User: The target is a bacterial type II toxin-antitoxin system toxin of the RelE/ParE family, with this sequence: MTLPISVAPAATFDIADGTTAYEATRSGLGREFLHELRRARFQIERFPAGSQQVLPGVWRCLIRRFPFGVFYRTLPDRIEIVAVLPTQADPFRLTVRAELARSQ

The starting minibinder has this one: MSEEEEEFERLMREVEELLERLKRRGGSEAPVREIEDQLASVPGSPDPIRVLEAIIVILKFYLPD

The predicted pose of the binder on its target:
């Protein structure tokens, strides 16, 4: 049985902003970005330990075709997506996001 | 009715439709609670249309095509 995924509030805006930005670049590209995000979600659900740890307690799953990563932490009862940001996201930005998610 | 009011109403209808679809799926209690909390923030938001647009994208992220 796999742990359920939740999305921290700041990460919901990451997903929305990325989807909107790609759609503005080309009609349909936002939908393709969202499709690759869903694929990453399924991969994280099945193999949460298969991603690269980029900070203590924070893992990164790469998104296919797009230069973005899904950044998440594993809690006892769920997997929490804390950010969806460019693959080389600044460690300070990730630390702020992980702390923001913990306070909620 | 202004263009912003029309867009708000359209987005709310889409949110309600997608949220009902998510509620009908098994194992959706946690994402539904997450989204309902975000919806509760809309009346006090400085940019309620942006919040609704984000909610729609997240609903689609949880739902199959």
């Amino acid at each position: 049985m796999t742990l359920p995924i939740s999305v921290a509030p700041a990460a919901t805006f990451d997903i929305a902003d990325g989807t909107t930005a790609y759609e503005a670049t080309r009609s349909g590209l936002g939908r393709e970005f969202l499709h690759e995000l869903r694929r990453a979600r399924f991969q994280i659900e099945r193999f949460p330990a298969g991603s690269q740890q980029v900070l203590p307690g924070v893992w990164r799953c790469l998104i296919r075709r797009f230069p973005f990563g899904v950044f998440y932490r594993t809690l006892p009862d769920r997997i929490e997506i804390v950010a969806v940001l460019p693959t080389q996201a600044d460690p300070f930005r990730l630390t702020v996001r992980a702390e923001l998610a913990r306070s909620q | 009715m202004s263009e912003e009011e029309e867009e708000f109403e359209r987005l709310m209808r889409e949110v309600e439709e997608l949220l009902e679809r998510l509620k009908r799926r098994g194992g959706s209690e946690a994402p539904v609670r997450e989204i309902e909390d975000q919806l509760a923030s809309v009346p006090g938001s400085p940019d309620p249309i942006r919040v609704l647009e984000a909610i729609i994208v997240i609903l689609k992220f949880y739902l199959p095509d």

Where do they meet?

Model: The site spans two target helices and a neighboring strand. The binder's third helix lies along target Thr12, Phe13, Ile15 and Ala16, with binder Phe61 reaching target Val7, Leu34, Leu37 and Arg41. Binder Arg50 forms a salt bridge with target Asp17, and binder Asp65 forms one with target Arg38. All structures and outcomes here are computed, not measured. Each trial mutates the best binder so far, called the parent.

User: What does the first trial, E34N in the second helix, do?

Model: Predicted affinity rises sharply, and the mutant becomes the parent. Binder Glu34 only grazes target Ser6, Val7 and Thr12, whereas Asn34 rests against Ser6 and hydrogen bonds to the Val7 backbone. Its neighbors engage too: binder Ala30 meets target Pro4, and binder Gln38 bonds to the Val7 backbone and touches target Pro9. A short, neutral amide can both donate and accept hydrogen bonds, which probably suits this exposed strand and lets the helix settle against it.

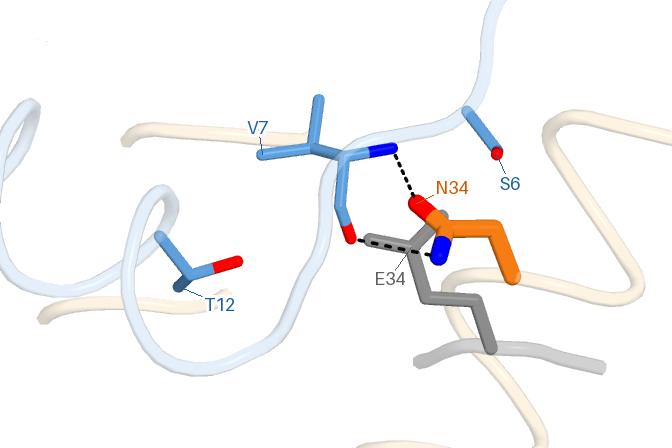
E34N is shown near target Ser6, Val7 and Thr12, with the old side chain gray, the new one orange and target residues blue. In every panel, a dashed line is a polar contact in that particular model; the description keeps to bonds found in a majority of the models.

User: What about V51S, in the third helix?

Model: The calculation has no real preference, so the parent stays. Binder Val51 and Ser51 both just brush target Phe13. With so little contact, exchanging a hydrophobic side chain for a polar one seems to matter little.

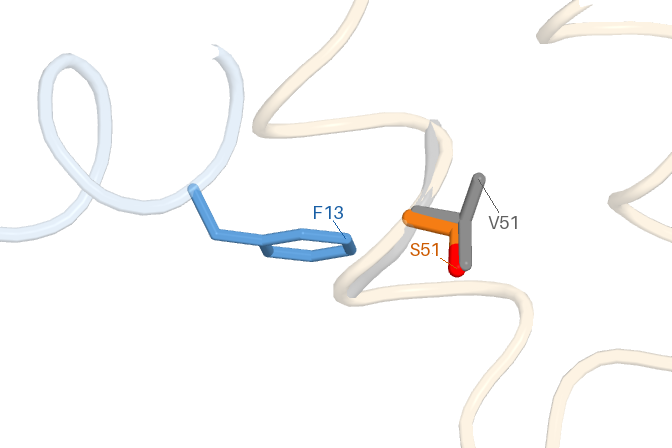
V51S is shown beside target Phe13.

User: And P64G, in the C-terminal loop?

Model: It is disfavored by the calculation and dropped. Neither proline nor glycine has much contact with target Arg38, but the surroundings change. Binder Leu63 loses its backbone hydrogen bond to Arg38, and binder Asp65 its bond to target His35. Binder Phe61 trades target Ile81 for Arg38, while binder Val57 gains target Leu34. Proline restricts the backbone and glycine frees it, so the tail may be less well held.

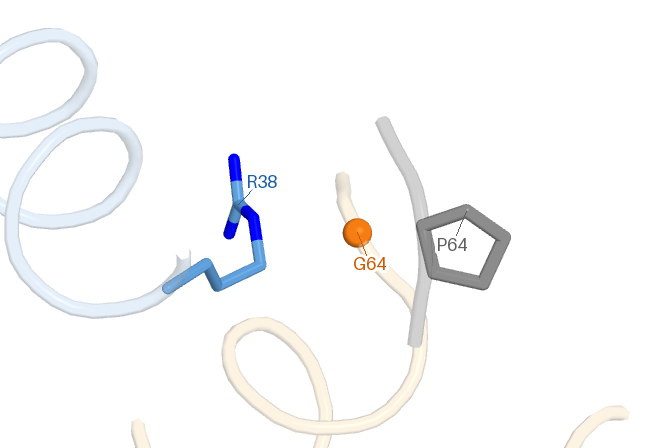
P64G is shown beside target Arg38.

User: How does D65L, at the last residue, fare?

Model: It is expected to be a weaker binder, so aspartate stays. Binder Asp65 has a hydrogen bond to target His35 and a salt bridge to target Arg38. Leucine lies against both residues, but its side chain can make neither bond. Nonpolar contact appears to be a poor substitute here.

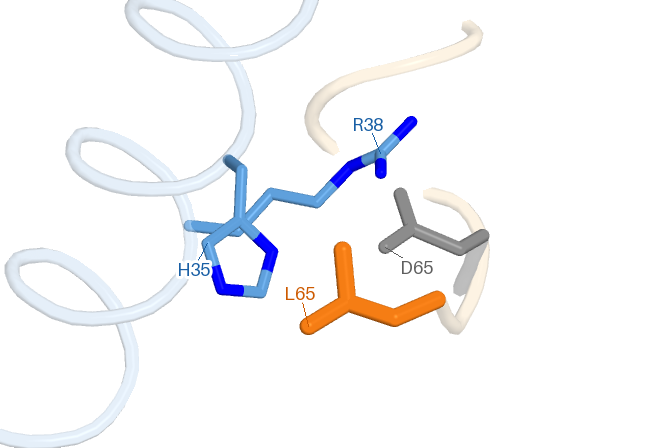
D65L is shown with target His35 and Arg38.

User: What happens with N34T?

Model: Predicted affinity falls steeply, and Asn34 is retained. Threonine only skims target Ser6 and Val7, without the hydrogen bond to the Val7 backbone. Binder Ala30 also loses target Pro4, and binder Gln38 loses Val7 and Pro9. Threonine is polar, but shorter and branched near the backbone, so it probably cannot reach as the amide does.

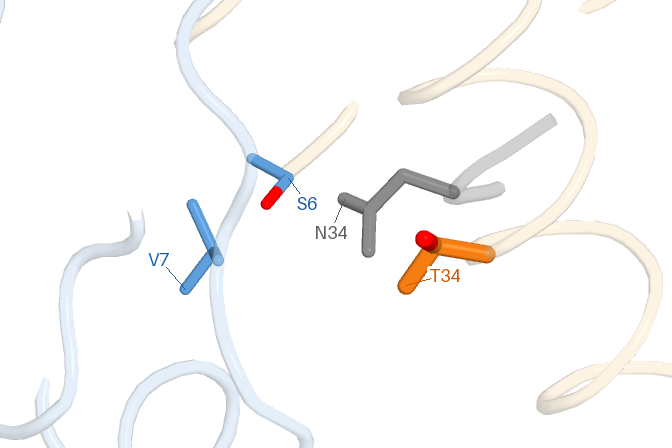
N34T is shown with target Ser6 and Val7.

User: The next trial is Y62E, at the end of the third helix. How does it compare?

Model: It is far inferior by the score and is not kept. Binder Tyr62 hydrogen bonds to the backbone of target Ile5 and Val7. Glutamate instead forms a salt bridge with target Arg41, and binder Phe61 picks up target Arg38. The new charge pair apparently cannot replace a ring that carries a hydroxyl out to the strand.

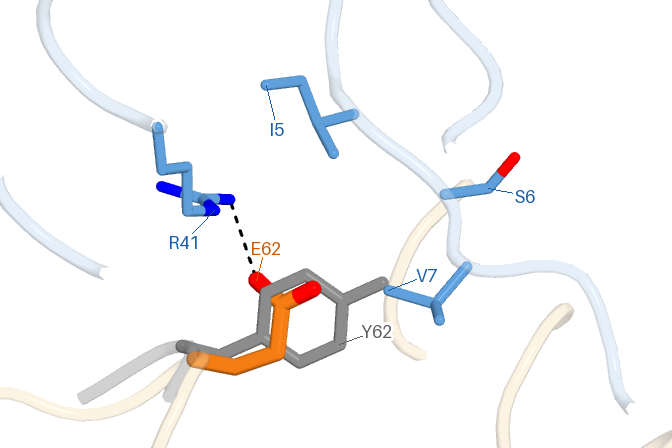
Y62E is shown with target Ile5, Ser6, Val7 and Arg41.

User: And P64W?

Model: The calculation disfavors it, so Pro64 remains. Tryptophan leans on target Arg38, which proline hardly reaches. Binder Ser28, Val57 and Phe61 also gain contact with target Pro4, Leu34 and Arg38, respectively, so the contacts do not explain the decline. Since glycine and tryptophan both do worse, proline's value may lie in shaping the loop.

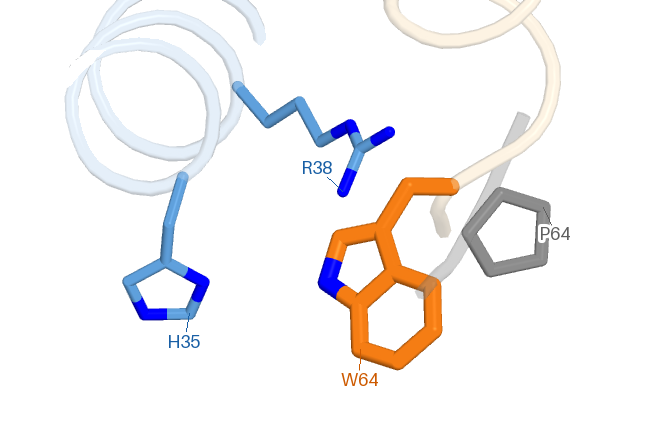
P64W is shown with target His35 and Arg38.

User: What does K60R do in the third helix?

Model: Predicted affinity is essentially unchanged, and the parent keeps lysine. Both residues make a backbone hydrogen bond with target Arg38, and the mutant adds one between binder Tyr62 and target Arg41. The swap preserves both the charge and the existing bond, which may be why it matters little.

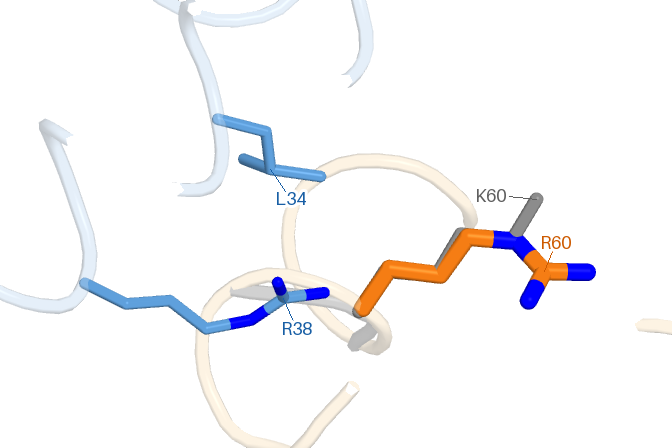
K60R is shown with target Leu34 and Arg38.

User: How about R50G, earlier in that helix?

Model: It is inferior by the score and set aside. Binder Arg50 lies against target Phe13 and forms a salt bridge with target Asp17. Glycine has no bridge and scarcely meets the ring, and the distant bond from binder Asp65 to target His35 also goes. Arginine likely suits this spot by offering a long chain to the ring and a positive tip to the acid. Glycine may also loosen the helix.

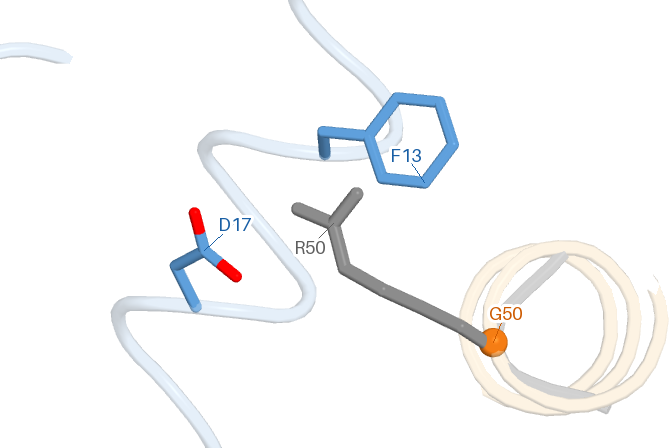
R50G is shown with target Phe13 and Asp17.

User: What comes of F61M?

Model: It is expected to be a much weaker binder, so Phe61 stays. In the parent, this ring sits among target Val7, Leu34, Leu37, Arg41 and Ile81. Methionine keeps only Leu37 and Arg41 of these, and the backbone hydrogen bond shifts from Arg41 to target Arg38. Binder Asp65 loses both its bonds, although binder Val51 and Ala54 gain target Phe13 and Thr12, respectively. A slim, flexible chain probably cannot fill this pocket as the ring does.

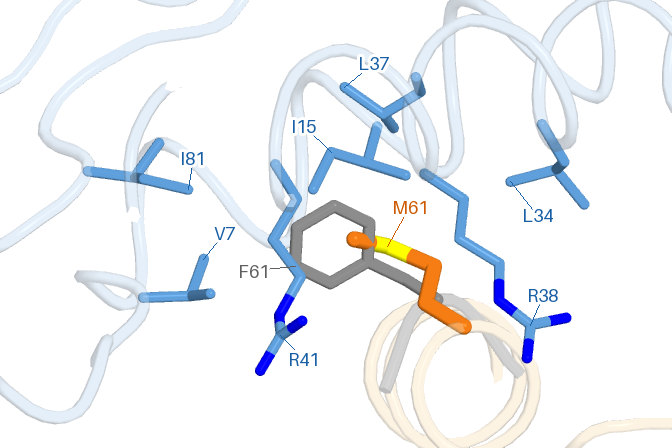
F61M is shown with target Val7, Ile15, Leu34, Leu37, Arg38, Arg41 and Ile81.

User: And D65K?

Model: It is strongly disfavored by the calculation and discarded. The binder's bonds from position 65 to target His35 and Arg38 vanish, and lysine makes only glancing contact with Arg38. A backbone hydrogen bond appears between binder Tyr62 and target Arg41 without rescuing it. Repulsion between lysine and Arg38 could explain why this costs more than leucine does.

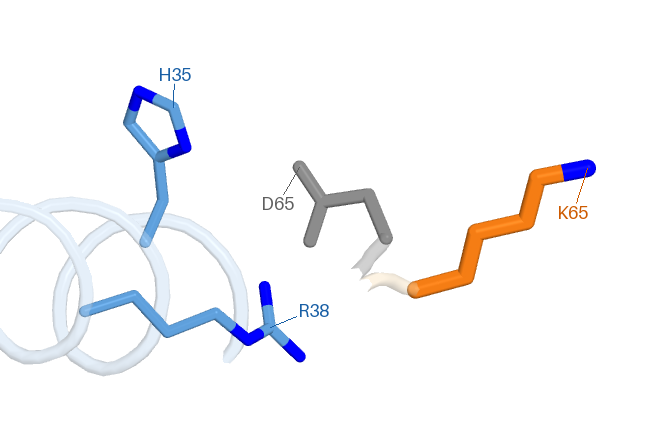
D65K is shown with target His35 and Arg38.

User: What about D65E?

Model: It is about level with the parent by the score, so Asp65 stays. Glutamate preserves the hydrogen bond to target His35 and the salt bridge to target Arg38, and its longer chain rests against both. Together with leucine and lysine, this suggests that negative charge matters more here than exact length.

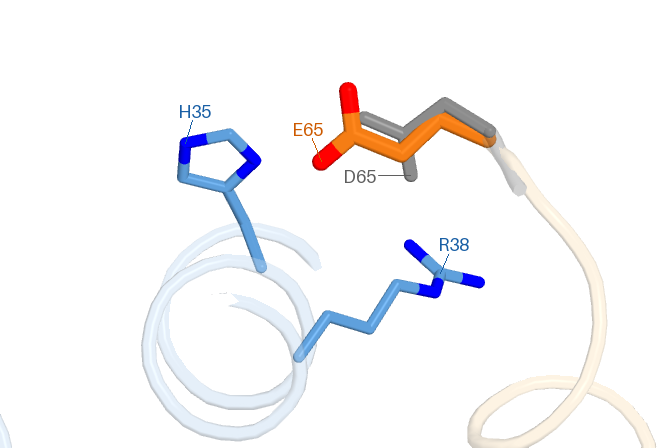
D65E is shown with target His35 and Arg38.

User: How does F61Y turn out?

Model: Predicted affinity falls a long way, and the parent is unchanged. Binder Tyr61 keeps target Leu37 and Arg41, including the backbone hydrogen bond, and gains target Arg38, but loses target Val7, Leu34 and Ile81. Binder Val57 picks up Leu34, while binder Asp65 loses its bond to target His35. The hydroxyl may be too bulky or too polar for the pocket. Methionine loses those same hydrophobic partners, pointing to a close fit for phenylalanine.

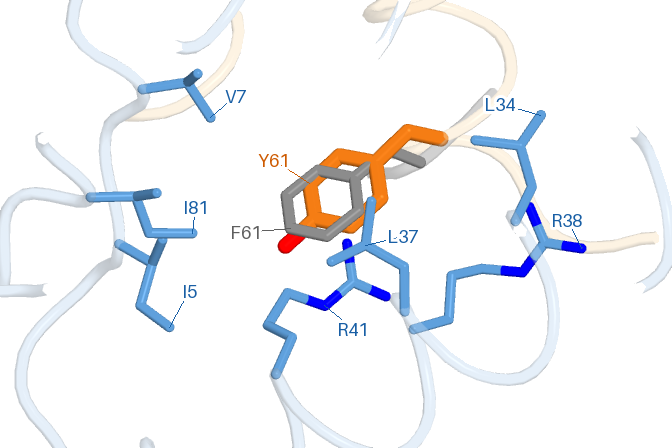
F61Y is shown with target Ile5, Val7, Leu34, Leu37, Arg38, Arg41 and Ile81.

User: And N34W?

Model: It is much inferior by the score, so Asn34 is kept. Tryptophan spreads over target Pro4, Ile5, Ser6 and Arg78 but lacks the hydrogen bond to target Val7. Binder Gln38 loses Val7 and target Pro9, and binder Ile58 loses Val7 too. The bulk may hold the helix off the strand. Glutamate, threonine and tryptophan all miss the bond that asparagine makes, and all trail it widely.

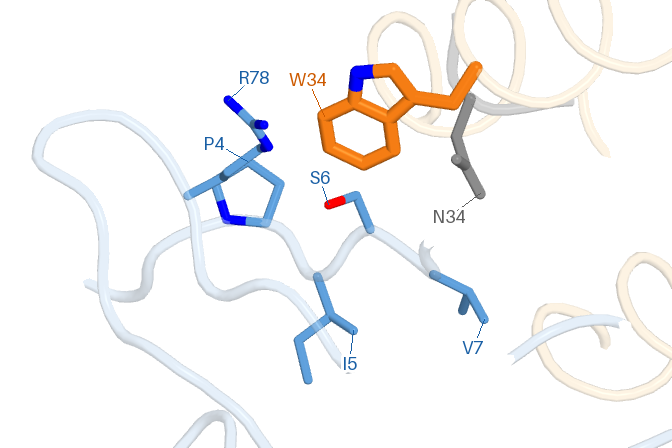
N34W is shown with target Pro4, Ile5, Ser6, Val7 and Arg78.

User: What does I58L, in the third helix, do?

Model: It is favored by the calculation and becomes the parent, carrying Asn34 along. Binder Ile58 touches target Val7, Thr12 and Ile15, while Leu58 keeps just Val7 and Thr12, so the contacts alone do not account for the gain. Leucine branches farther from the backbone and generally suits helices better, which might let it sit with less strain.

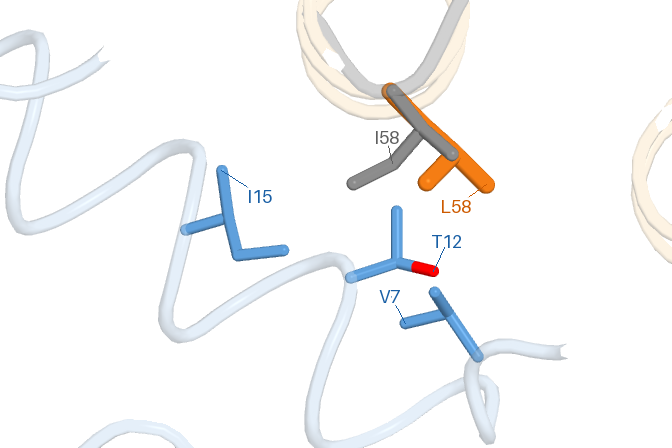
I58L is shown with target Val7, Thr12 and Ile15.

User: How about V57I, next door?

Model: It is expected to bind about as well as the parent and is not adopted. Valine and isoleucine at binder position 57 both lie against target Ile15, Ala16 and Thr19. The extra carbon seems to be tolerated without finding a new partner.

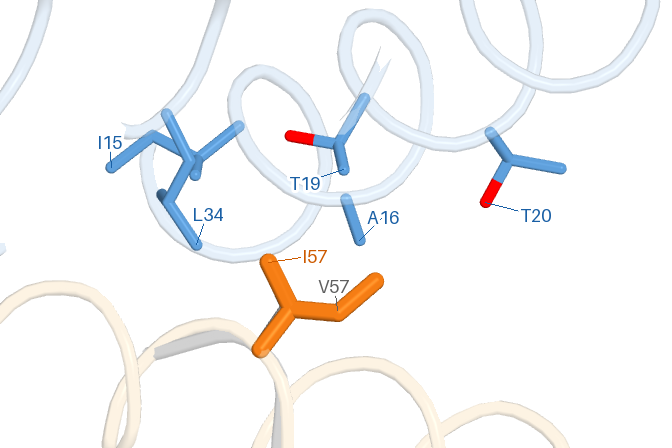
V57I is shown with target Ile15, Ala16, Thr19, Thr20 and Leu34.

User: What does V51S do now that the parent has Leu58?

Model: Predicted affinity again holds steady, and Val51 stays. Either binder side chain remains at the fringe of target Phe13, so this position appears to contribute little in both backgrounds.

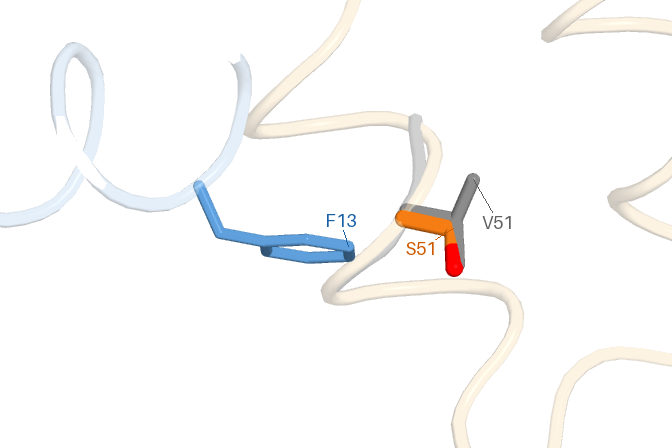
V51S in the Leu58 parent is shown beside target Phe13.

User: And A54I, in the same helix?

Model: The calculation disfavors it heavily, so alanine remains. Binder Ala54 sits against target Phe13. Isoleucine reaches target Thr12 and Ala16 as well, but binder Arg50 loses its contact with Phe13. The helices probably approach too closely here for a branched side chain, so the added contacts may reflect crowding.

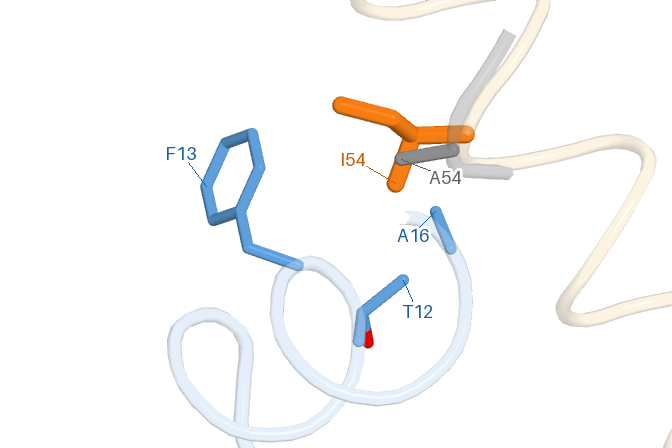
A54I is shown with target Thr12, Phe13 and Ala16.

User: Which design is best overall?

Model: The one carrying E34N and I58L. It is expected to be a much stronger binder than the start, and its interface is predicted with confidence. Its sequence is: MSEEEEEFERLMREVEELLERLKRRGGSEAPVRNIEDQLASVPGSPDPIRVLEAIIVLLKFYLPD

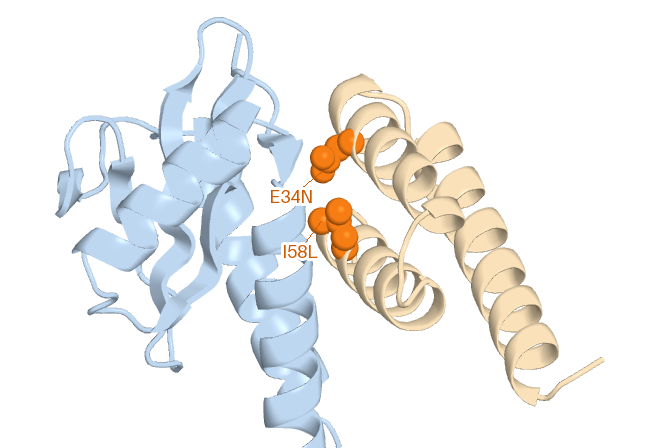
The final complex is shown with the target pale blue, the binder pale orange and the side chains that differ from the start as orange spheres.

User: What does this target want from a binder?

Model: The predictions favor a closely fitted hydrophobic center. Binder Phe61 fills the pocket around target Val7, Leu34, Leu37 and Ile81, with binder Leu58 against target Val7 and Thr12. Binder position 57 takes valine or isoleucine, while position 54 does best staying small against target Phe13.

Around that center, they favor specific polar partners. Binder Asn34 and Tyr62, joined by Gln38, hydrogen bond to the backbone of the target strand. Binder Arg50 pairs with target Asp17, and an acid at binder position 65 meets target His35 and Arg38, with proline preferred just before it. Binder position 51 tolerates serine, and position 60 arginine.

The predictions argue against bulk at binder positions 34 and 54, threonine or glutamate at 34, methionine or tyrosine at 61, glutamate at 62, and losing the charge at 50 or 65. Touching more of the target is not enough: the favored side chains fit the space and supply the right bonding partner.